Side-chain replacements in an antibody Fv against a Gigaspora MD-2-related protein

The target, an MD-2-related lipid-recognition domain-containing protein from Gigaspora: MLYMANANDPFIPCEDGTLMNSVFWDPDPLGGPGSSVSFNILQRFDNPTAEATLEFAFLDANSKHTSGVTYNLIPNTTNINFTYPMLVPQFLPPQYIVQVQVVEAEGIGDPVVLCCVRFPRFG

The starting Fv: VH: QVQLVESGGGVVQPGRSLRLSCAASGFTLSDTATHWVRQAPGKGLEWVAVIRRDESKKYYADSVKGRFTISRDNSKNTLYLQMNSLRAEDTAVYYCAREIQVIDARVLAFDIWGQGTMVTVSS VL: DIQMTQSPSTLSASVGDRVTITCRASQSVYDELAWYQQKPGKAPKLLIYKASTLQSGVPLRFSGSGSGTEFTLTISSLQPDDFATYYCQQYRSGLTFGQGTKVEIK

Predicted complex (target, then binder):
Amino acid sequence: MLYMANANDPFIPCEDGTLMNSVFWDPDPLGGPGSSVSFNILQRFDNPTAEATLEFAFLDANSKHTSGVTYNLIPNTTNINFTYPMLVPQFLPPQYIVQVQVVEAEGIGDPVVLCCVRFPRFG
Amino acid sequence: QVQLVESGGGVVQPGRSLRLSCAASGFTLSDTATHWVRQAPGKGLEWVAVIRRDESKKYYADSVKGRFTISRDNSKNTLYLQMNSLRAEDTAVYYCAREIQVIDARVLAFDIWGQGTMVTVSS
Amino acid sequence: DIQMTQSPSTLSASVGDRVTITCRASQSVYDELAWYQQKPGKAPKLLIYKASTLQSGVPLRFSGSGSGTEFTLTISSLQPDDFATYYCQQYRSGLTFGQGTKVEIK
Repeated sequence: MLYMANANDPFIPCEDGTLMNSVFWDPDPLGGPGSSVSFNILQRFDNPTAEATLEFAFLDANSKHTSGVTYNLIPNTTNINFTYPMLVPQFLPPQYIVQVQVVEAEGIGDPVVLCCVRFPRFG
Repeated sequence: QVQLVESGGGVVQPGRSLRLSCAASGFTLSDTATHWVRQAPGKGLEWVAVIRRDESKKYYADSVKGRFTISRDNSKNTLYLQMNSLRAEDTAVYYCAREIQVIDARVLAFDIWGQGTMVTVSS
Repeated sequence: DIQMTQSPSTLSASVGDRVTITCRASQSVYDELAWYQQKPGKAPKLLIYKASTLQSGVPLRFSGSGSGTEFTLTISSLQPDDFATYYCQQYRSGLTFGQGTKVEIK
């Protein structure tokens, strides 16, 4: 049984990374292209992060990446407790997946997904 | 006023060594990450190496790993590329490039470049 | 490695034309993409980073758009100073450049 303290429903795990602690956005479903949306993120890390980014991805129904936004985390982050405003992508498919993840990469090294969650919106 | 100037290029035979220098002025190399990027005659750009603010964090393209060494002398504000076991495919203009510093975003792009120094490896 | 493919390889255009260059990544690079302009015998010049952010001092006729795997650089009204080769560069995983797009006078 998957648990997330404050999250939009339904959600599913990603193939990599642990399930995120809390991801909520408003409005859900997303509004039209160019409209405003805010993501509330609560996430604790057992180990302080090094070079990490918080990443928002909008996938199509086949899980293909169509758009995304990344935010750099402050070095040595132990938790995230913040609201991220952004705009709905111009080319959002009618059936989409919202993916939120934290990724760590040293310099140009291969990215490692620390935590991740997906929110299918097919209807 | 901000400038990078490469030197040390020349014509060398395969198997030989060459050391490139990159002198910085108007900014301090130890405050940022600095890269080497090369361009073969009539070809595109290829990333070669980086040294981070923390000098122990050095990364190389697979094509040069084990043969090239990036280093920095902070007292001279100068970046180096030691090139050993040179091959014909190493023939290129070598640029040093400064990684742009952007608040709240991970950006590995280059806002200041030197003029380049030509390395020709031929029998 | 993430491969970056630009199209077209060469583009002929007249002053005043709207020019669009595309860059496609072999896997998602999110918004971690930059554009450069390079003239013969000169170093590249940064135009755009983070897919759409214009570098300081770059004319407003340049713009970038896209995310994920498909990106465009647009020059709204081509000027004589814009005849050059343009490169995209991803920085999501490793650092790789597209093969370049040469913009020539028609």

The site spans target strand residues, including Glu55, Thr66 to Thr70 and Gln101, and loop residues, including Glu51, His65 and Glu106 to Pro111. VH mainly meets the Glu106 loop, while VL also lies across the strands. Binder residues carry a VH or VL label, and numbering runs sequentially along each chain, not by an antibody scheme. All structures and binding effects here are computed predictions, not measurements.

The first mutant pairs VH Arg52Leu with VL Gly94Glu. VH Arg52 forms a salt bridge with target Glu51 and rests against Gly107, while VL Gly94 shares a backbone hydrogen bond with target Ile108. With these replacements, predicted binding comes out weaker than for the baseline, the best design so far, which here is the starting Fv. The mutant cannot be placed reliably on the target. A lost salt bridge or crowding at the former glycine could be responsible.

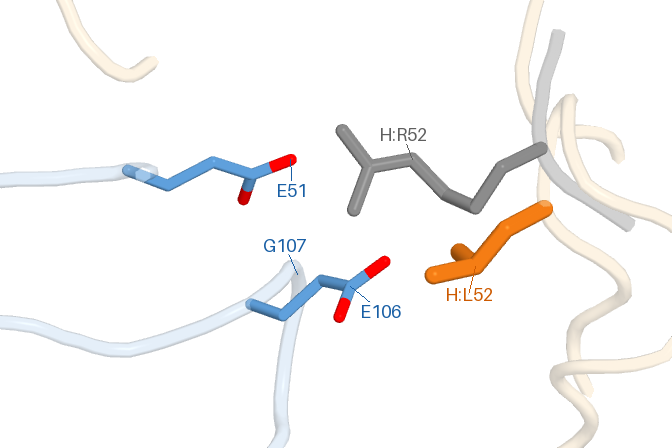
VH Arg52Leu near target Glu51, Glu106 and Gly107, with the old side chain gray, the new one orange and target residues blue. Here and below, any dashes link polar atoms that lie close in one sampled model; a bond that most other predictions lack is treated as absent in the text.

VL Tyr30Arg replaces a ring that contacts target Glu55, Ala57, His65 and Thr70 and hydrogen-bonds to Gln99 and Gln101. Introducing it sharply decreases predicted affinity. No dependable binding geometry emerges. Although target Glu55 offers an opposite charge, a long cationic side chain may fit poorly here.

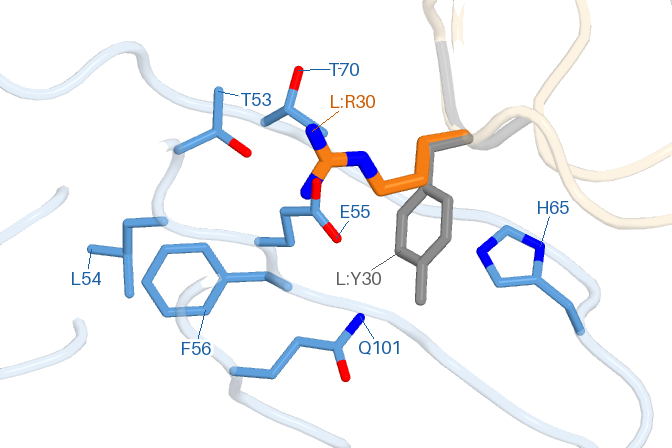
VL Tyr30Arg laid onto the baseline pose, with target Glu55, His65, Thr70 and Gln101.

VL Tyr30Leu changes the same tyrosine, together with VL Ser93Gln at a serine that touches target Pro111. Compared with the baseline, the pair is predicted to reduce affinity greatly. The new contacts are uncertain. Branched leucine may sit badly on the strands, or glutamine may crowd the target loop.

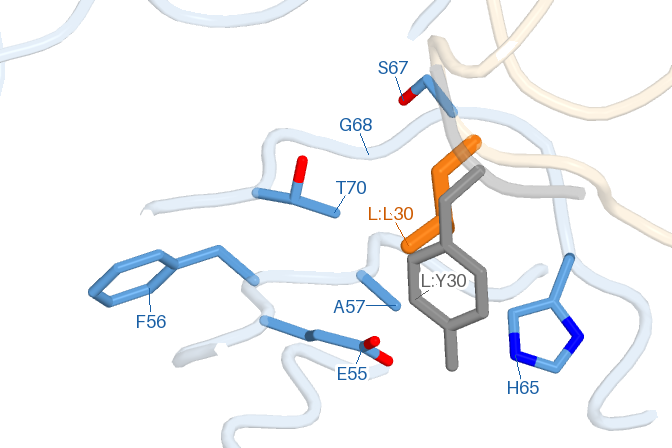
VL Tyr30Leu beside target Glu55, Ala57, His65 and Thr70.

VL Asp31Gln exchanges a carboxylate that hydrogen-bonds to target Thr70 for a longer, neutral amide. Following this replacement, the modelled complex shows impaired binding. The glutamine bonds to the backbone of target Gly68 instead. VL Tyr30 and VL Lys50 lose their contacts with target Thr70, and VL Ser67 no longer rests on target Ser67. The carboxylate may help hold VL in register along this strand.

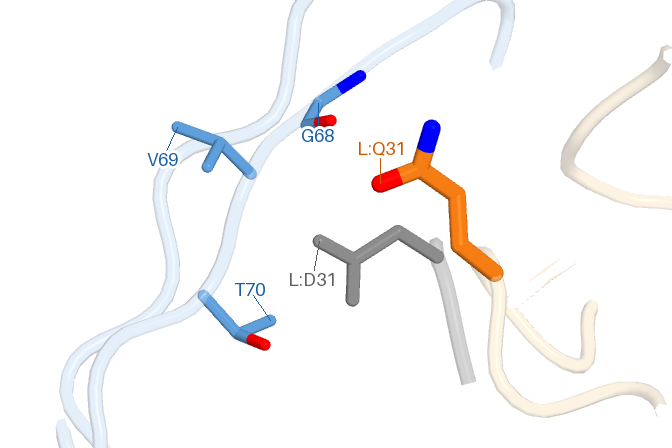
VL Asp31Gln with target Gly68, Val69 and Thr70.

The next mutant combines VL Ser28Leu and VL Arg92Lys. The serine touches and hydrogen-bonds to target His65, and the arginine forms a salt bridge with target Glu55. With both replaced, computed binding is far weaker than for the baseline. There is no trustworthy pose to inspect. Leucine lacks the hydroxyl, and lysine keeps the charge without arginine's hydrogen-bonding geometry, so either could contribute.

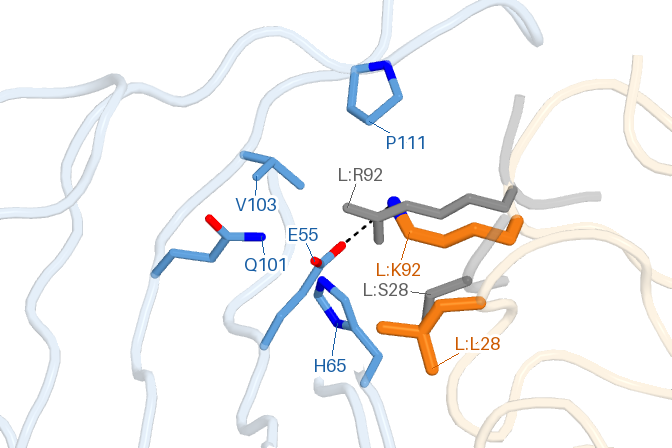
VL Arg92Lys and VL Ser28Leu, with target Glu55, His65 and Gln101.

VH Tyr59His accompanies VL Arg92His. The tyrosine lies against target Glu106 and Ile108, and the arginine is again the partner of target Glu55. Introducing the histidines greatly decreases expected affinity. The binder's placement is unresolved. Histidine is short and mostly neutral, so it probably cannot sustain the salt bridge, and it offers less packing surface than tyrosine.

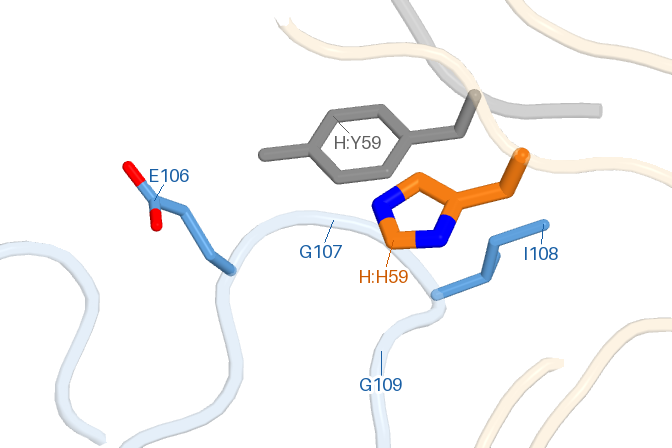
VH Tyr59His beside target Glu106 to Gly109.

VL Ser28Glu and VL Ser93Pro replace the serines that contact target His65 and Pro111, respectively. Relative to the baseline, this mutant is predicted to have much lower affinity. It gives no reliable complex. Glutamate may be too long for the space by target His65, or proline may distort the binder's CDR-L3 loop.

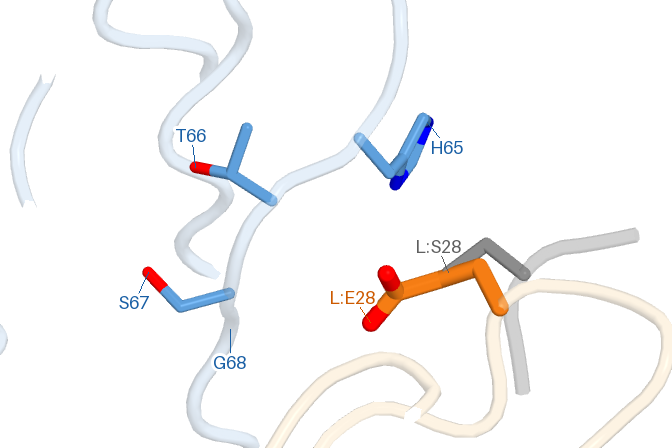
VL Ser28Glu with target His65 to Gly68.

VH Arg106Leu alters a CDR-H3 residue that leans on target Thr53 and hydrogen-bonds to the backbone of Gly107. Following this single replacement, predicted binding is severely impaired. Leucine's contacts cannot be assigned with confidence. Its side chain lacks arginine's reach and hydrogen-bond donors, which plausibly secure the target loop.

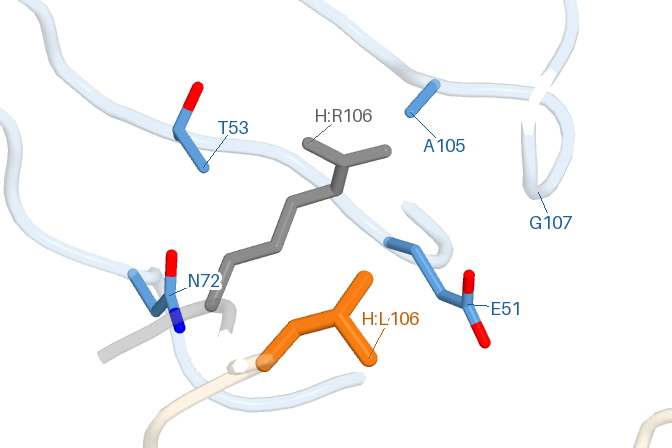
VH Arg106Leu among target Glu51, Thr53, Ala105 and Gly107.

VH Arg52Tyr comes with VH Asp104Gly. The arginine pairs with target Glu51 and touches Gly107, whereas the aspartate only grazes target Tyr71 and Asn72. With these replacements, modelled binding comes out stronger than for the baseline, and both are carried forward. VH Tyr52 gives up the salt bridge, stays against target Gly107 and hydrogen-bonds to the backbone of Ile108. VH Gly104 just brushes target Asn72. Elsewhere, VL Tyr30 and VL Asp31 gain contacts around target Gly68, while VL Ser28 and VL Gly94 lose their hydrogen bonds to the target. The tyrosine's new bond may help, but so may the freedom glycine gives CDR-H3.

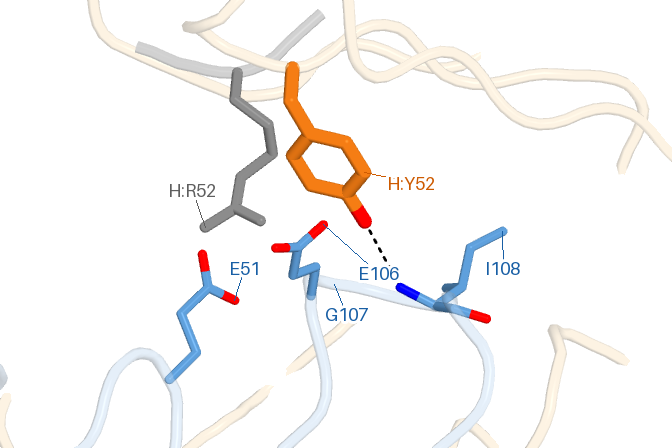
VH Arg52Tyr with target Glu51, Gly107 and Ile108.

On this baseline, VH Leu108Tyr is combined with VL Tyr30Asp. The leucine contacts target Ile108. The tyrosine now touches target Glu55 to Ala57, His65, Gly68 and Thr70 and bonds to Gln101. Introducing the pair sharply decreases computed affinity. No credible pose results. Aspartate could be repelled by target Glu55, and the added ring could overfill the space beside target Ile108.

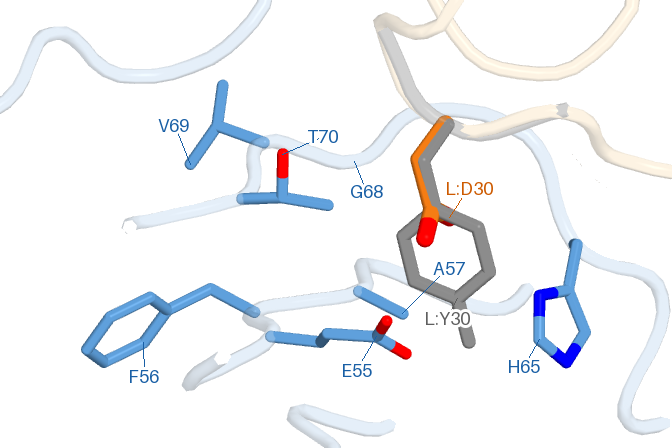
VL Tyr30Asp laid onto the baseline pose, with target Glu55, His65 and Thr70.

VL Asp31Glu lengthens a residue that touches target Val69 and hydrogen-bonds to Thr70 and the Gly68 backbone. Compared with the baseline, it is predicted to enhance affinity, and it is kept. Glutamate gives up the bond to target Gly68, retains those to the Thr70 side chain and backbone, and lies against both Val69 and Thr70. VL Ser28 regains its bond to target His65, and VH Arg106 reaches target Ala105 and Gly109, although VL Tyr30 loses some packing. Since the similarly sized glutamine fares worse in the starting design, the benefit probably needs the charge as well as the length.

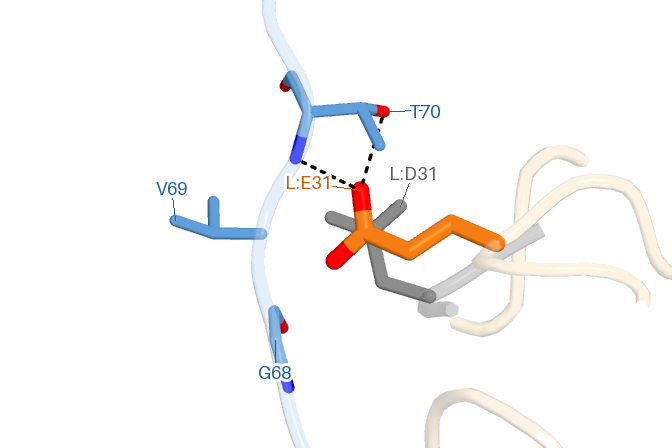
VL Asp31Glu beside target Gly68, Val69 and Thr70.

VH Arg53Lys is paired with VL Tyr30Ala. The arginine has no persistent target contact, while the tyrosine touches target Glu55 and His65 and bonds to Gln99 and Gln101. Following these replacements, the complex shows improved predicted binding, and the mutant becomes the baseline. VH Lys53 likewise makes no lasting contact, and VL Ala30 only skims target Glu55, His65 and Thr70. VH Ala105 loses contact with target Asn72, and VH Arg106 its bond to target Gly109. These losses do not explain a gain, but VL Glu32 is also no longer close to target Glu55, which may relieve repulsion. The ring appears dispensable in this background, though neither replacement can be credited alone.

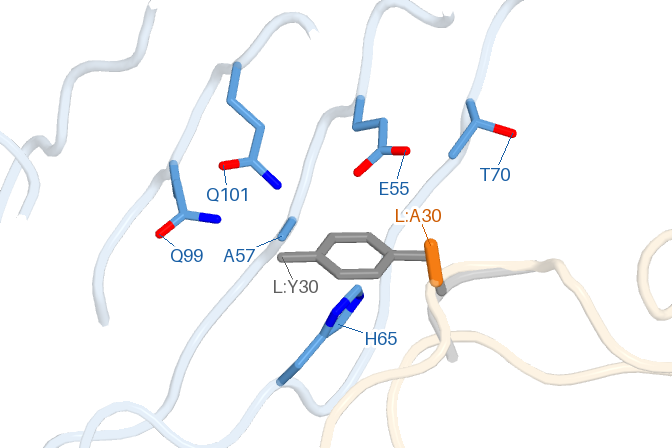
VL Tyr30Ala with target Glu55, His65, Gln99 and Gln101.

VH Tyr52Arg and VL Glu31Asp restore starting residues. The tyrosine engages target Gly107 and Ile108, and the glutamate target Val69 and Thr70. With both reverted, predicted binding comes out far weaker than for the baseline. The Fv adopts a different pose, with VH Arg52 at target Gly109 and Pro111 and VL Asp31 at target Asn47. One or both replaced residues probably help fix the binder's orientation.

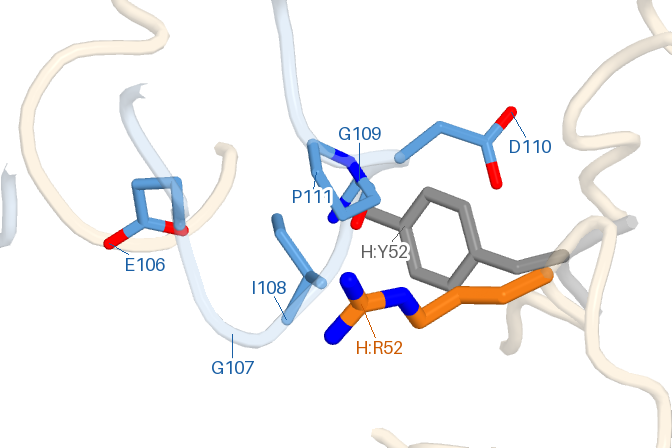
VH Tyr52Arg near target Glu106 to Pro111, with the baseline binder laid onto the mutant's pose.

VL Ser28Arg replaces the serine that touches and hydrogen-bonds to target His65. Introducing it greatly decreases modelled affinity. Arginine still touches target His65 but makes no hydrogen bond to it. VL Lys50 gains a bond to target Asn72, yet VL Glu31 leaves target Val69, and VL Ser67 loses contacts with target His65 and Ser67. The bulkier side chain seems to loosen this edge of the interface.

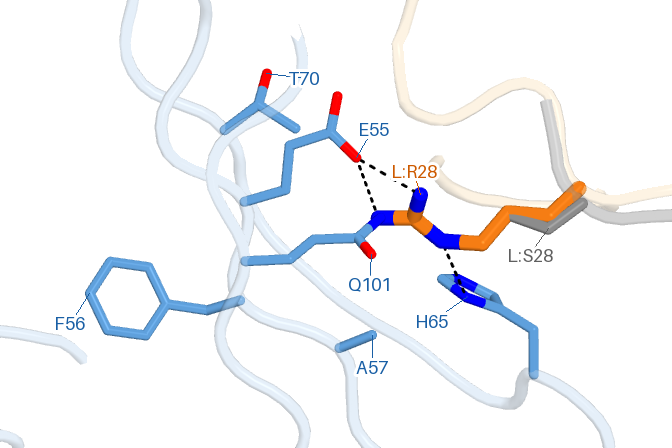
VL Ser28Arg with target Glu55, His65 and Thr70.

The best design overall carries VH Arg52Tyr, Arg53Lys and Asp104Gly with VL Tyr30Ala and Asp31Glu. It is predicted to bind far better than the starting Fv, through a confidently modelled interface.

Its sequence: VH: QVQLVESGGGVVQPGRSLRLSCAASGFTLSDTATHWVRQAPGKGLEWVAVIYKDESKKYYADSVKGRFTISRDNSKNTLYLQMNSLRAEDTAVYYCAREIQVIGARVLAFDIWGQGTMVTVSS VL: DIQMTQSPSTLSASVGDRVTITCRASQSVAEELAWYQQKPGKAPKLLIYKASTLQSGVPLRFSGSGSGTEFTLTISSLQPDDFATYYCQQYRSGLTFGQGTKVEIK

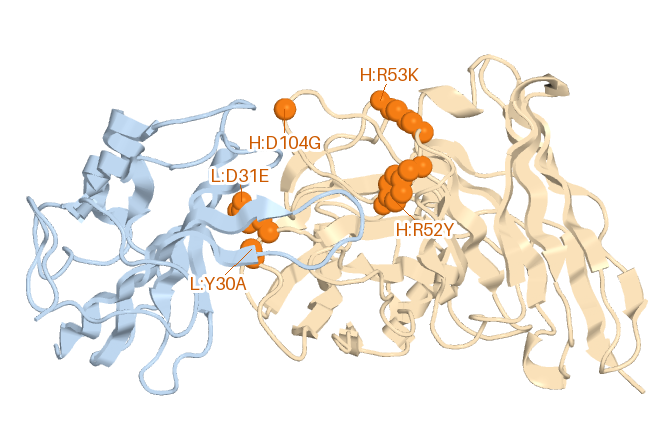
The whole final complex, with the target pale blue, the binder pale orange and side chains that differ from the start as orange spheres.

The predictions favor a binder that surrounds target Ile108 with aromatic and aliphatic side chains, here VH Trp47, Val50, Tyr59 and Leu108 and VL Leu95. They also favor hydrogen bonds to that loop's backbone from VH Tyr52 and VH Arg106. Along the strands, the preference is for glutamate at VL 31 against target Val69 and Thr70, and for a small polar serine at VL 28 beside target His65. Salt bridges persist from VL Arg92 to target Glu55 and from VH Lys57 to target Glu106, whereas the one to target Glu51 can be given up. Alanine suffices at VL 30 in the final background.

The predictions disfavor arginine at VL 28 or VL 30, glutamine at VL 31 and leucine at VH 106. Mutants altering VL Arg92, Ser93 or Gly94, or VH Tyr59 or Leu108, also fare poorly, but each carries a second replacement, so those cautions are less certain.